# Reading a minibinder interface on an ABM domain

The starting design was a helical minibinder of 83 residues, set against an ABM domain-containing protein from Pseudomonadota. Every structure and binding effect described here was computed, not measured.

Target sequence, possibly one domain of the full protein: MQKLSIIRFKPKPECFDEFVAGITAFNGSKHRIFHLMRSGDELHAIVIRNSEILTQDAADGVNWLDGQRHLLQEFDAINRHTIALSGDLIHSTIE

Starting binder sequence: SELMEKARAGAKYYVNEIAEILAEGDEERLESLLGELYNEFYKDPPDNEEGRAAKRFVFERVARLFQFVGEEESAAKYFRLAQ

Modelled complex:
Amino acid sequence: MQKLSIIRFKPKPECFDEFVAGITAFNGSKHRIFHLMRSGDELHAIVIRNSEILTQDAADGVNWLDGQRHLLQEFDAINRHTIALSGDLIHSTIE
Amino acid sequence: SELMEKARAGAKYYVNEIAEILAEGDEERLESLLGELYNEFYKDPPDNEEGRAAKRFVFERVARLFQFVGEEESAAKYFRLAQ
Repeated sequence: MQKLSIIRFKPKPECFDEFVAGITAFNGSKHRIFHLMRSGDELHAIVIRNSEILTQDAADGVNWLDGQRHLLQEFDAINRHTIALSGDLIHSTIE
Repeated sequence: SELMEKARAGAKYYVNEIAEILAEGDEERLESLLGELYNEFYKDPPDNEEGRAAKRFVFERVARLFQFVGEEESAAKYFRLAQ
């Protein structure tokens, strides 16, 4: 089963390019499908990965983000530096 | 500080262990581990800023893991406990 995740970040404007470089390097060829989308002042990572690696990959991401907090703004007091959604991929036209 | 170093190590430990257990689907082990987490970082924390910061640090990262894997109810629980 494949999962699709959307992870929202709000990089500091002066750190946007640095954060993009960092997340690109972190994800390298790690995932079969990895996209970055800029939407205003936000960066959205869109990741499709097998459910077998989801929990380990998510843990790696949580641990990696601890070193990146200085590049990011907080969304609010609860979400802090990320807002994320993950679910089952039920249809895709990407081969 | 020593308490914040413990919180950093604890966050990494629990995030990694929870992820491993979730991959295996062992609900009994997960409940036991979450009980250890509660006893270590929530039950009777130091009543000061450092104690509150340590608790917030650990529970926020645990909540983040659940959020990233799509376990929304668990994520909400641990975000609340981090407050």

Binder helices 1 and 3 formed most of the interface. V15, A19, L22, L65 and V69 lay along a helical stretch of the target, from L54 to V62. Binder F68 reached between that helix and the neighbouring strands, while binder E60 and R61 formed salt bridges nearby. From helix 4, F79 touched I78 in a target loop. All mutations below were in the binder.

## 1. L22->H

L22, on helix 1, rested against target T55. Histidine in its place ranked worse. It kept the contact and added a hydrogen bond to T55, which perhaps did not repay the cost of partly burying a polar ring.

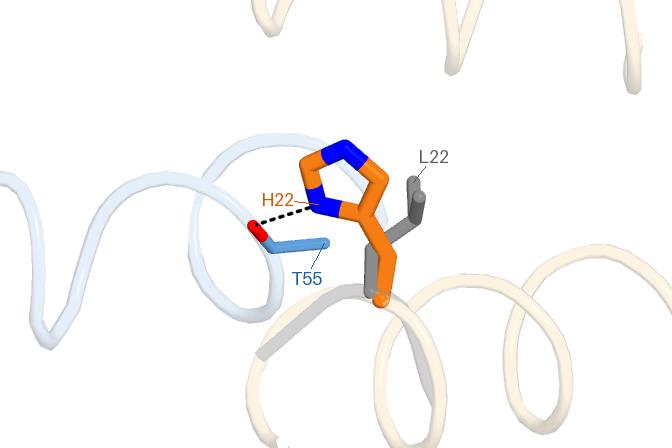
L22->H beside target T55, with the old side chain gray, the new one orange and target residues blue. The close-ups each come from a single predicted structure, whose polar contacts are dashed; the text goes by what most predictions agree on, which may be fewer bonds.

## 2. L65->F

Binder L65, on helix 3, covered target A58 and A59. Phenylalanine was predicted to be neutral and was not kept. The ring also reached target T55, suggesting room for a larger hydrophobic group but little reward for it.

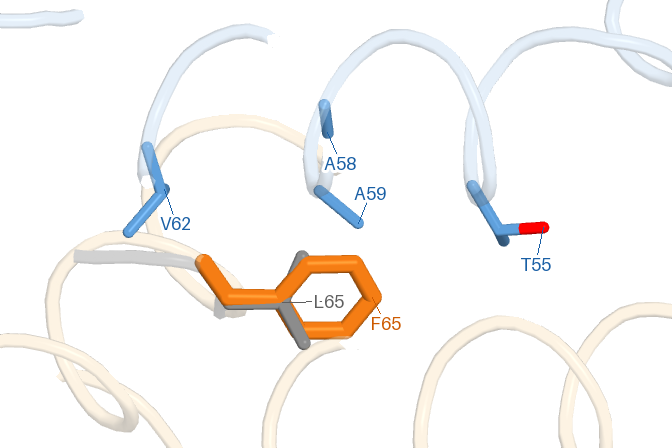
L65->F with target T55, A58, A59 and V62.

## 3. V15->I/L65->A

V15, on helix 1, touched target A59 and V62, next to the alanines covered by binder L65. Changing both gave a large predicted loss, and the binder could not be placed reliably. Crowding at 15 or lost hydrophobic contact at 65 could have been responsible.

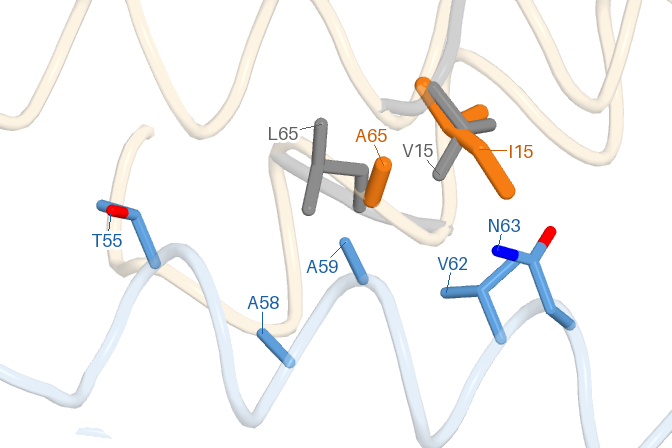
V15->I/L65->A laid onto the earlier design's pose, with target T55, A58, A59, V62 and N63.

## 4. A19->Q/E60->Y

A19, on helix 1, met target T55 through packing and a backbone hydrogen bond. E60, on helix 3, formed salt bridges with target R69 and R80. The candidate came out behind in the prediction. Q19 added hydrogen bonds to target T55 and the Q56 backbone, while Y60 bonded to the target N79 backbone and lay against R80. Giving up the salt bridges may have cost more than these bonds returned, though either mutation could have contributed.

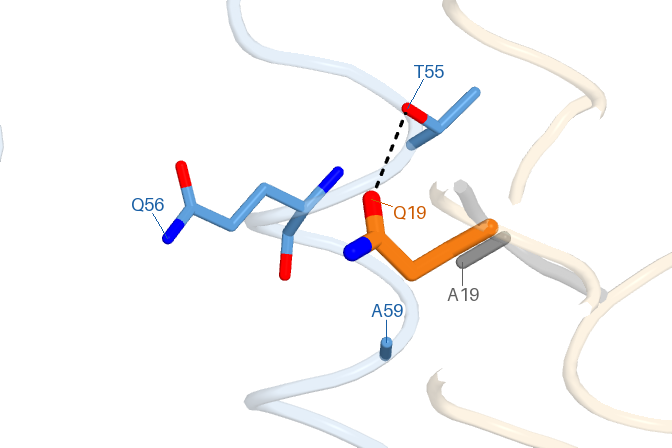
A19->Q with target T55, Q56 and A59.

## 5. A19->Q/E72->W

Here the change at A19, beside target T55, was paired with one at E72, which grazed target A84 and L85 from helix 4. The pair was predicted to be deleterious. Q19 hydrogen-bonded to target T55 and Q56, and W72 settled against target L85. The added contacts did not explain the loss, although glutamine was now common to two setbacks.

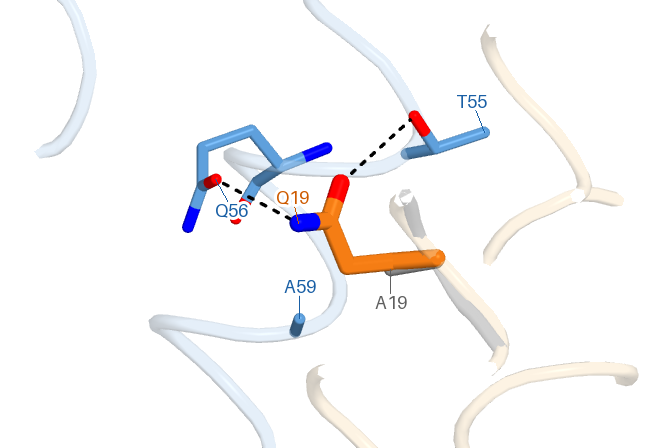
A19->Q beside target T55, Q56 and A59.

## 6. A19->N

Asparagine alone replaced the alanine facing target T55. It ranked far worse. N19 bonded to the T55 backbone and touched target A59, but binder L22 lost T55, and binder F68 lost target A58 and A84, while other contacts appeared. A larger polar group here seemed to shift how both helices were seated.

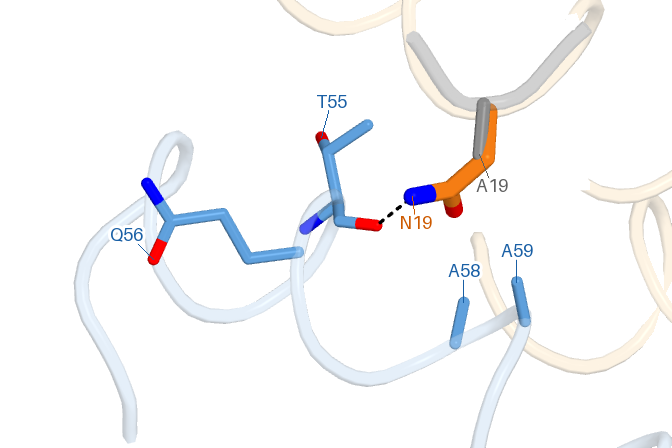
A19->N with target T55, Q56, A58 and A59.

## 7. V15->Y/G70->D

V15 lay against target A59 and V62, and the loop residue G70 only brushed target S86. The predicted loss was large, with no dependable bound arrangement. Tyrosine may have been too bulky, or the loop may have needed the backbone freedom of glycine.

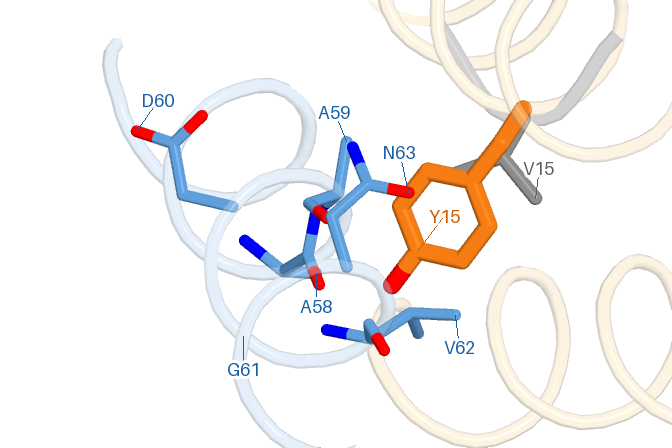
V15->Y laid onto the earlier design's pose, with target residues A58 through N63.

## 8. A23->L/Q67->I

A23, on helix 1, scarcely reached target T55, while Q67, on helix 3, leaned on target A84. This candidate came out far behind in the prediction. L23 met target E52, and I67 kept A84 while its backbone bonded to target S86. Hydrophobic groups may have been poor partners for a charged residue and a strand's polar backbone, but the two effects were not separated.

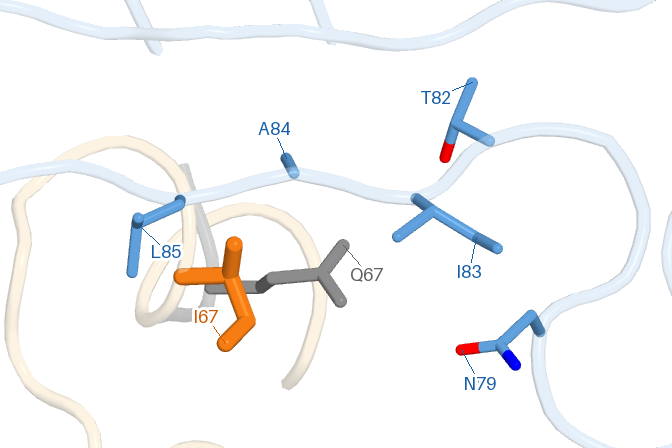
Q67->I with target N79, T82, I83, A84 and L85.

## 9. E60->A/F68->A

E60 paired with target R69 and R80, and F68 nestled among target I7, A58, V62, L65 and A84. Trimming both was predicted to be strongly deleterious. A60 made no consistent contact, and A68 retained only its backbone bond to target S86. Losing charge pairing and aromatic burial together was the likely cause, in unknown proportions.

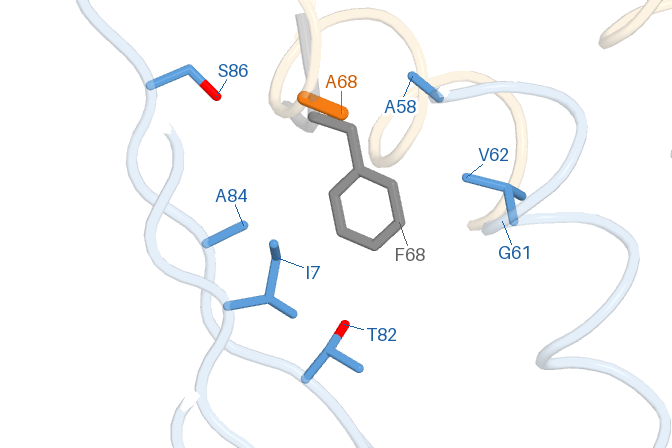
F68->A with target I7, A58, G61, V62, T82, A84 and S86.

## 10. R64->T

R64, on helix 3, touched target V62 and hydrogen-bonded to target N79 and T82, but sat near the target's positive R69. Threonine brought a predicted gain, and this candidate replaced the start as the working design. T64 kept the V62 contact, while binder Q67 gained hydrogen bonds to target T82 and contact with I83. The short, neutral residue probably relieved repulsion and let Q67 approach the loop. A residue rich in hydrogen bonds could thus still be worth replacing.

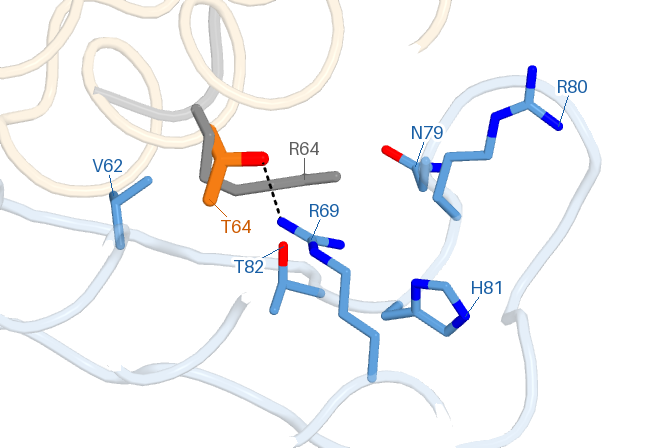
R64->T with target V62, R69, N79, R80, H81 and T82.

## 11. F68->W/E72->Y

In the new working design, F68 contacted target I7, V62, T82 and A84, and E72 just skimmed target L85. The double mutation came out ahead in the prediction, and both changes were carried forward. W68 extended to target A58, G61 and L65 and hydrogen-bonded to T82, while Y72 bonded to the target S86 backbone. An indole offers a broad surface and an NH donor, which plausibly suited this mostly hydrophobic pocket, but this candidate alone could not assign the credit.

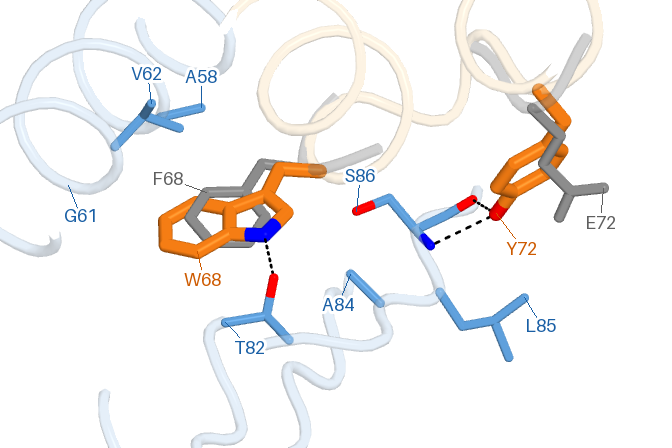
F68->W/E72->Y with target A58, G61, V62, T82, A84, L85 and S86.

## 12. T64->Q/V69->W

T64 now made only glancing contact with target V62 and T82, while V69, also on helix 3, sat against target L54 and T55. The pair ranked far worse. Q64 hydrogen-bonded to target R69, but W69 gave up the valine's packing and made only a backbone bond to target K3. Binder L22, L65 and W68 also lost contacts, suggesting that added bulk had disturbed the fit.

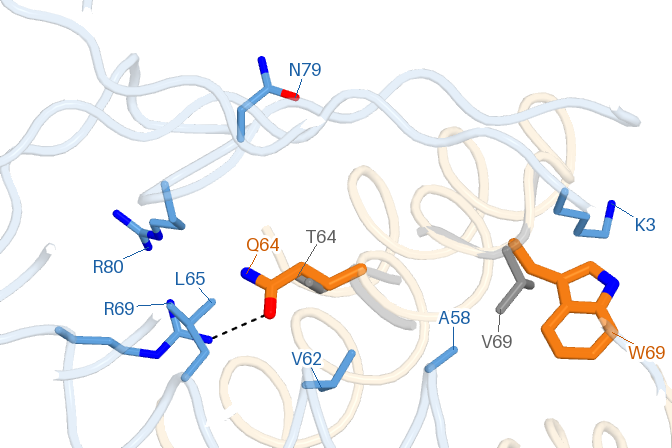
T64->Q/V69->W with target K3, A58, V62, L65, R69, N79 and R80.

## 13. W68->F/F79->L

W68 filled the pocket between the target's helix and strands, and F79 lay on target I78 and N79. Shrinking both produced a large predicted loss. F68 lacked the bond to target T82 and the contacts with target G61 and L65, while L79 kept only I78. Reduced coverage at either site could have mattered.

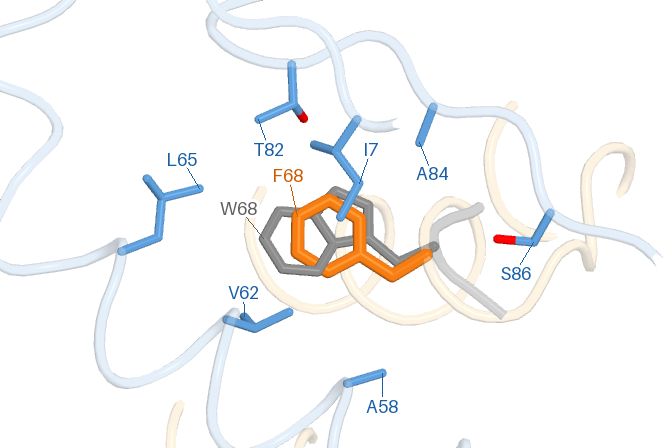
W68->F with target I7, A58, V62, L65, T82, A84 and S86.

## 14. A19->Q

A19, now touching target T55 and Q56, was changed to glutamine on its own. This was predicted to be deleterious, despite new hydrogen bonds to both residues and contact with target A59. Together with the asparagine result, it suggested that fitting and desolvating an amide here cost more than its bonds returned.

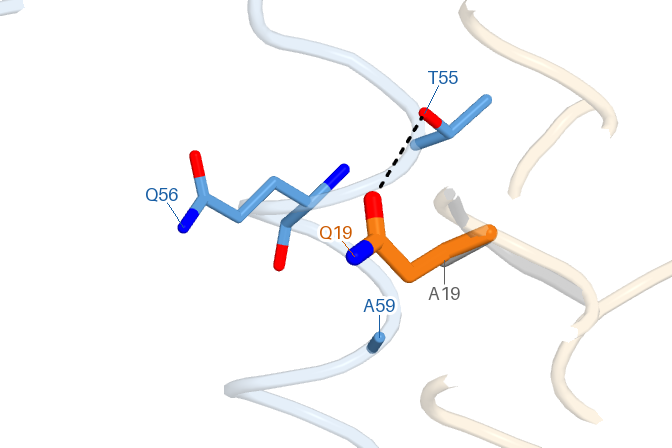
A19->Q against target T55, Q56 and A59.

## 15. Y72->E

Y72, which bonded to the backbone of target S86, was returned to glutamate. The ranking was essentially unchanged, and the working design kept tyrosine. E72 made only faint contact with target A84. The tyrosine's bond therefore appeared dispensable, pointing to F68->W as the main source of the predicted gain in candidate 11.

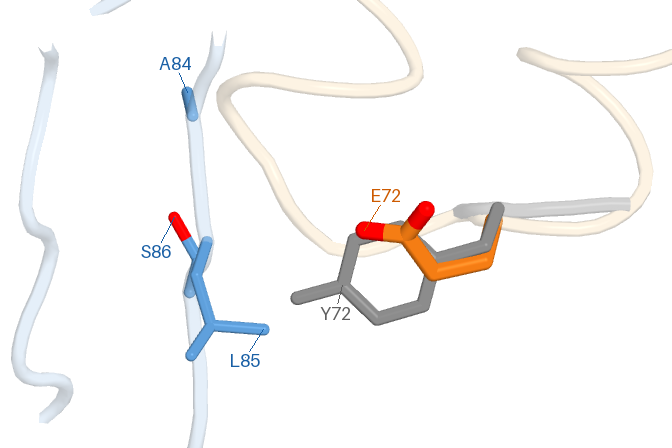
Y72->E with target A84, L85 and S86.

## 16. A19->R/F79->I

A19 sat against target T55 and Q56, and F79 against target I78 and N79. The candidate fell far behind in the prediction. R19 reached target A59 but lost the backbone bond to T55, I79 lost target N79, and binder V69 left target L54 and T55. This fitted a need for a small residue at 19, though the change at 79 may have shared the cost.

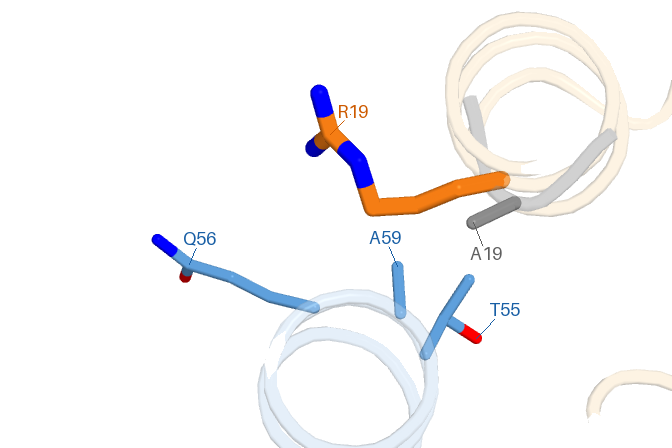
A19->R with target T55, Q56 and A59.

## 17. E20->R/R61->K

E20, on helix 1, was at the edge of contact with target Q56. R61, on helix 3, paired with target D66 near the like-charged R69. The combination was predicted to be neutral and was not adopted. The R20 backbone bonded to Q56, and K61 preserved the salt bridge while adding contacts with target V62 and N63. Packing lost by binder V15, L65 and W68 may have offset these additions.

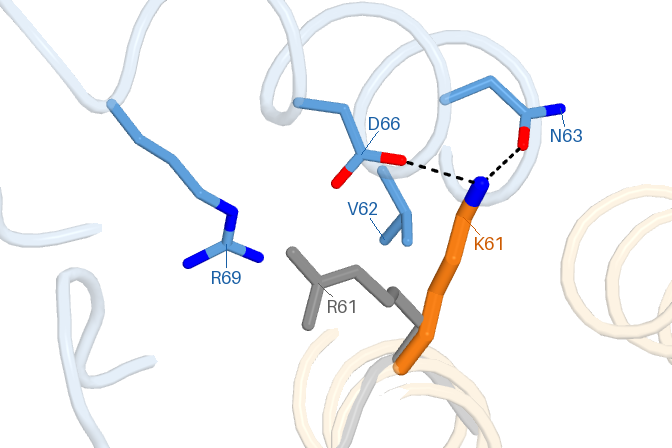
R61->K with target V62, N63, D66 and R69.

## 18. V15->W/Q67->I

V15 faced target A59 and V62, while Q67 touched target I83 and A84 and hydrogen-bonded to N79 and the A84 backbone. The pair ranked far worse, and its placement on the target was uncertain. Crowding at 15 and lost hydrogen bonding at 67 were both plausible, since each position had figured in an earlier large predicted loss.

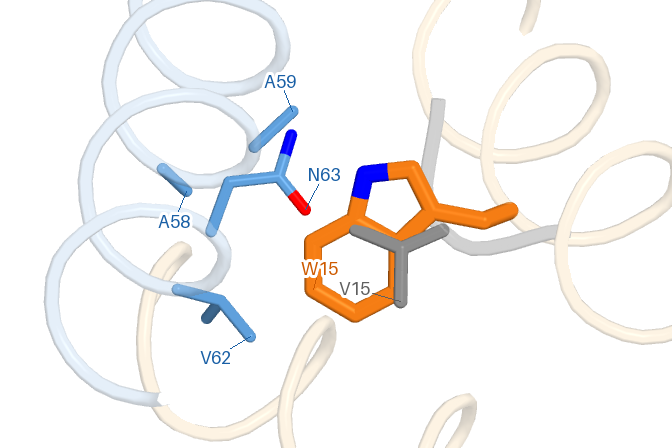
V15->W with target A58, A59, V62 and N63.

## 19. S74->K

S74, on helix 4, had no persistent contact with the target. Lysine made no appreciable predicted difference and was not kept. It probably mattered little because it too stayed clear of the target, although binder Q83 gained a bond to the target A77 backbone.

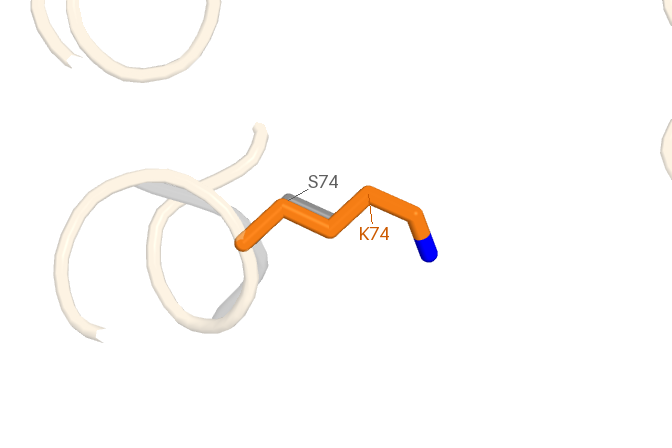
S74->K, with no target residue close enough to be drawn.

## The final design and what the target wanted

The best design was candidate 11, carrying R64->T/F68->W/E72->Y. It ranked far better than the start, and its interface was predicted with confidence.

Final binder sequence: SELMEKARAGAKYYVNEIAEILAEGDEERLESLLGELYNEFYKDPPDNEEGRAAKRFVFERVATLFQWVGEYESAAKYFRLAQ

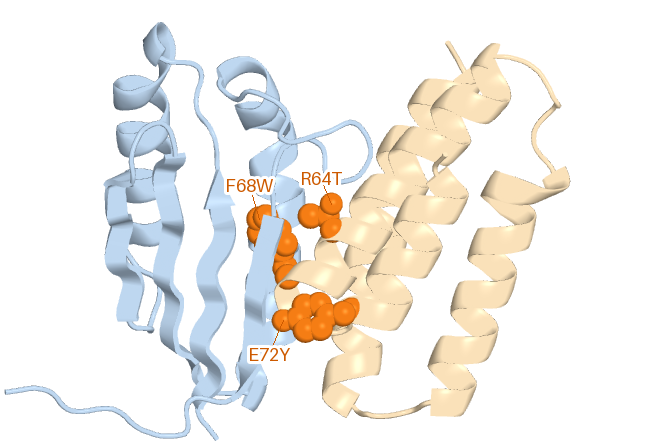
The final complex, with the target pale blue, the binder pale orange and side chains that differ from the start as orange spheres.

The predictions favored a large aromatic anchor at binder position 68, where tryptophan filled the pocket around target I7, V62 and A84 and bonded to T82. At binder position 64, near target R69, they preferred short, neutral threonine to arginine.

Along the target helix, they favored compact hydrophobic side chains: binder V15, A19, L22, L65 and V69. The evidence was clearest for alanine at 19, and leucine beat histidine at 22, while 65 tolerated phenylalanine. Larger residues at 15 and 69 fared poorly, but were only tried alongside other mutations.

Around this core, the favored design kept an acid at 60 for target R80, a positive residue at 61 for target D66, a hydrogen-bonding glutamine at 67, and phenylalanine at 79 on the target loop. Support for these likewise came from paired mutations. Binder positions 72 and 74 appeared to matter little.

The predictions argued against enlarging position 19, stripping the anchor and salt bridges together, and trading a snug hydrophobic fit along the target helix for extra hydrogen bonds.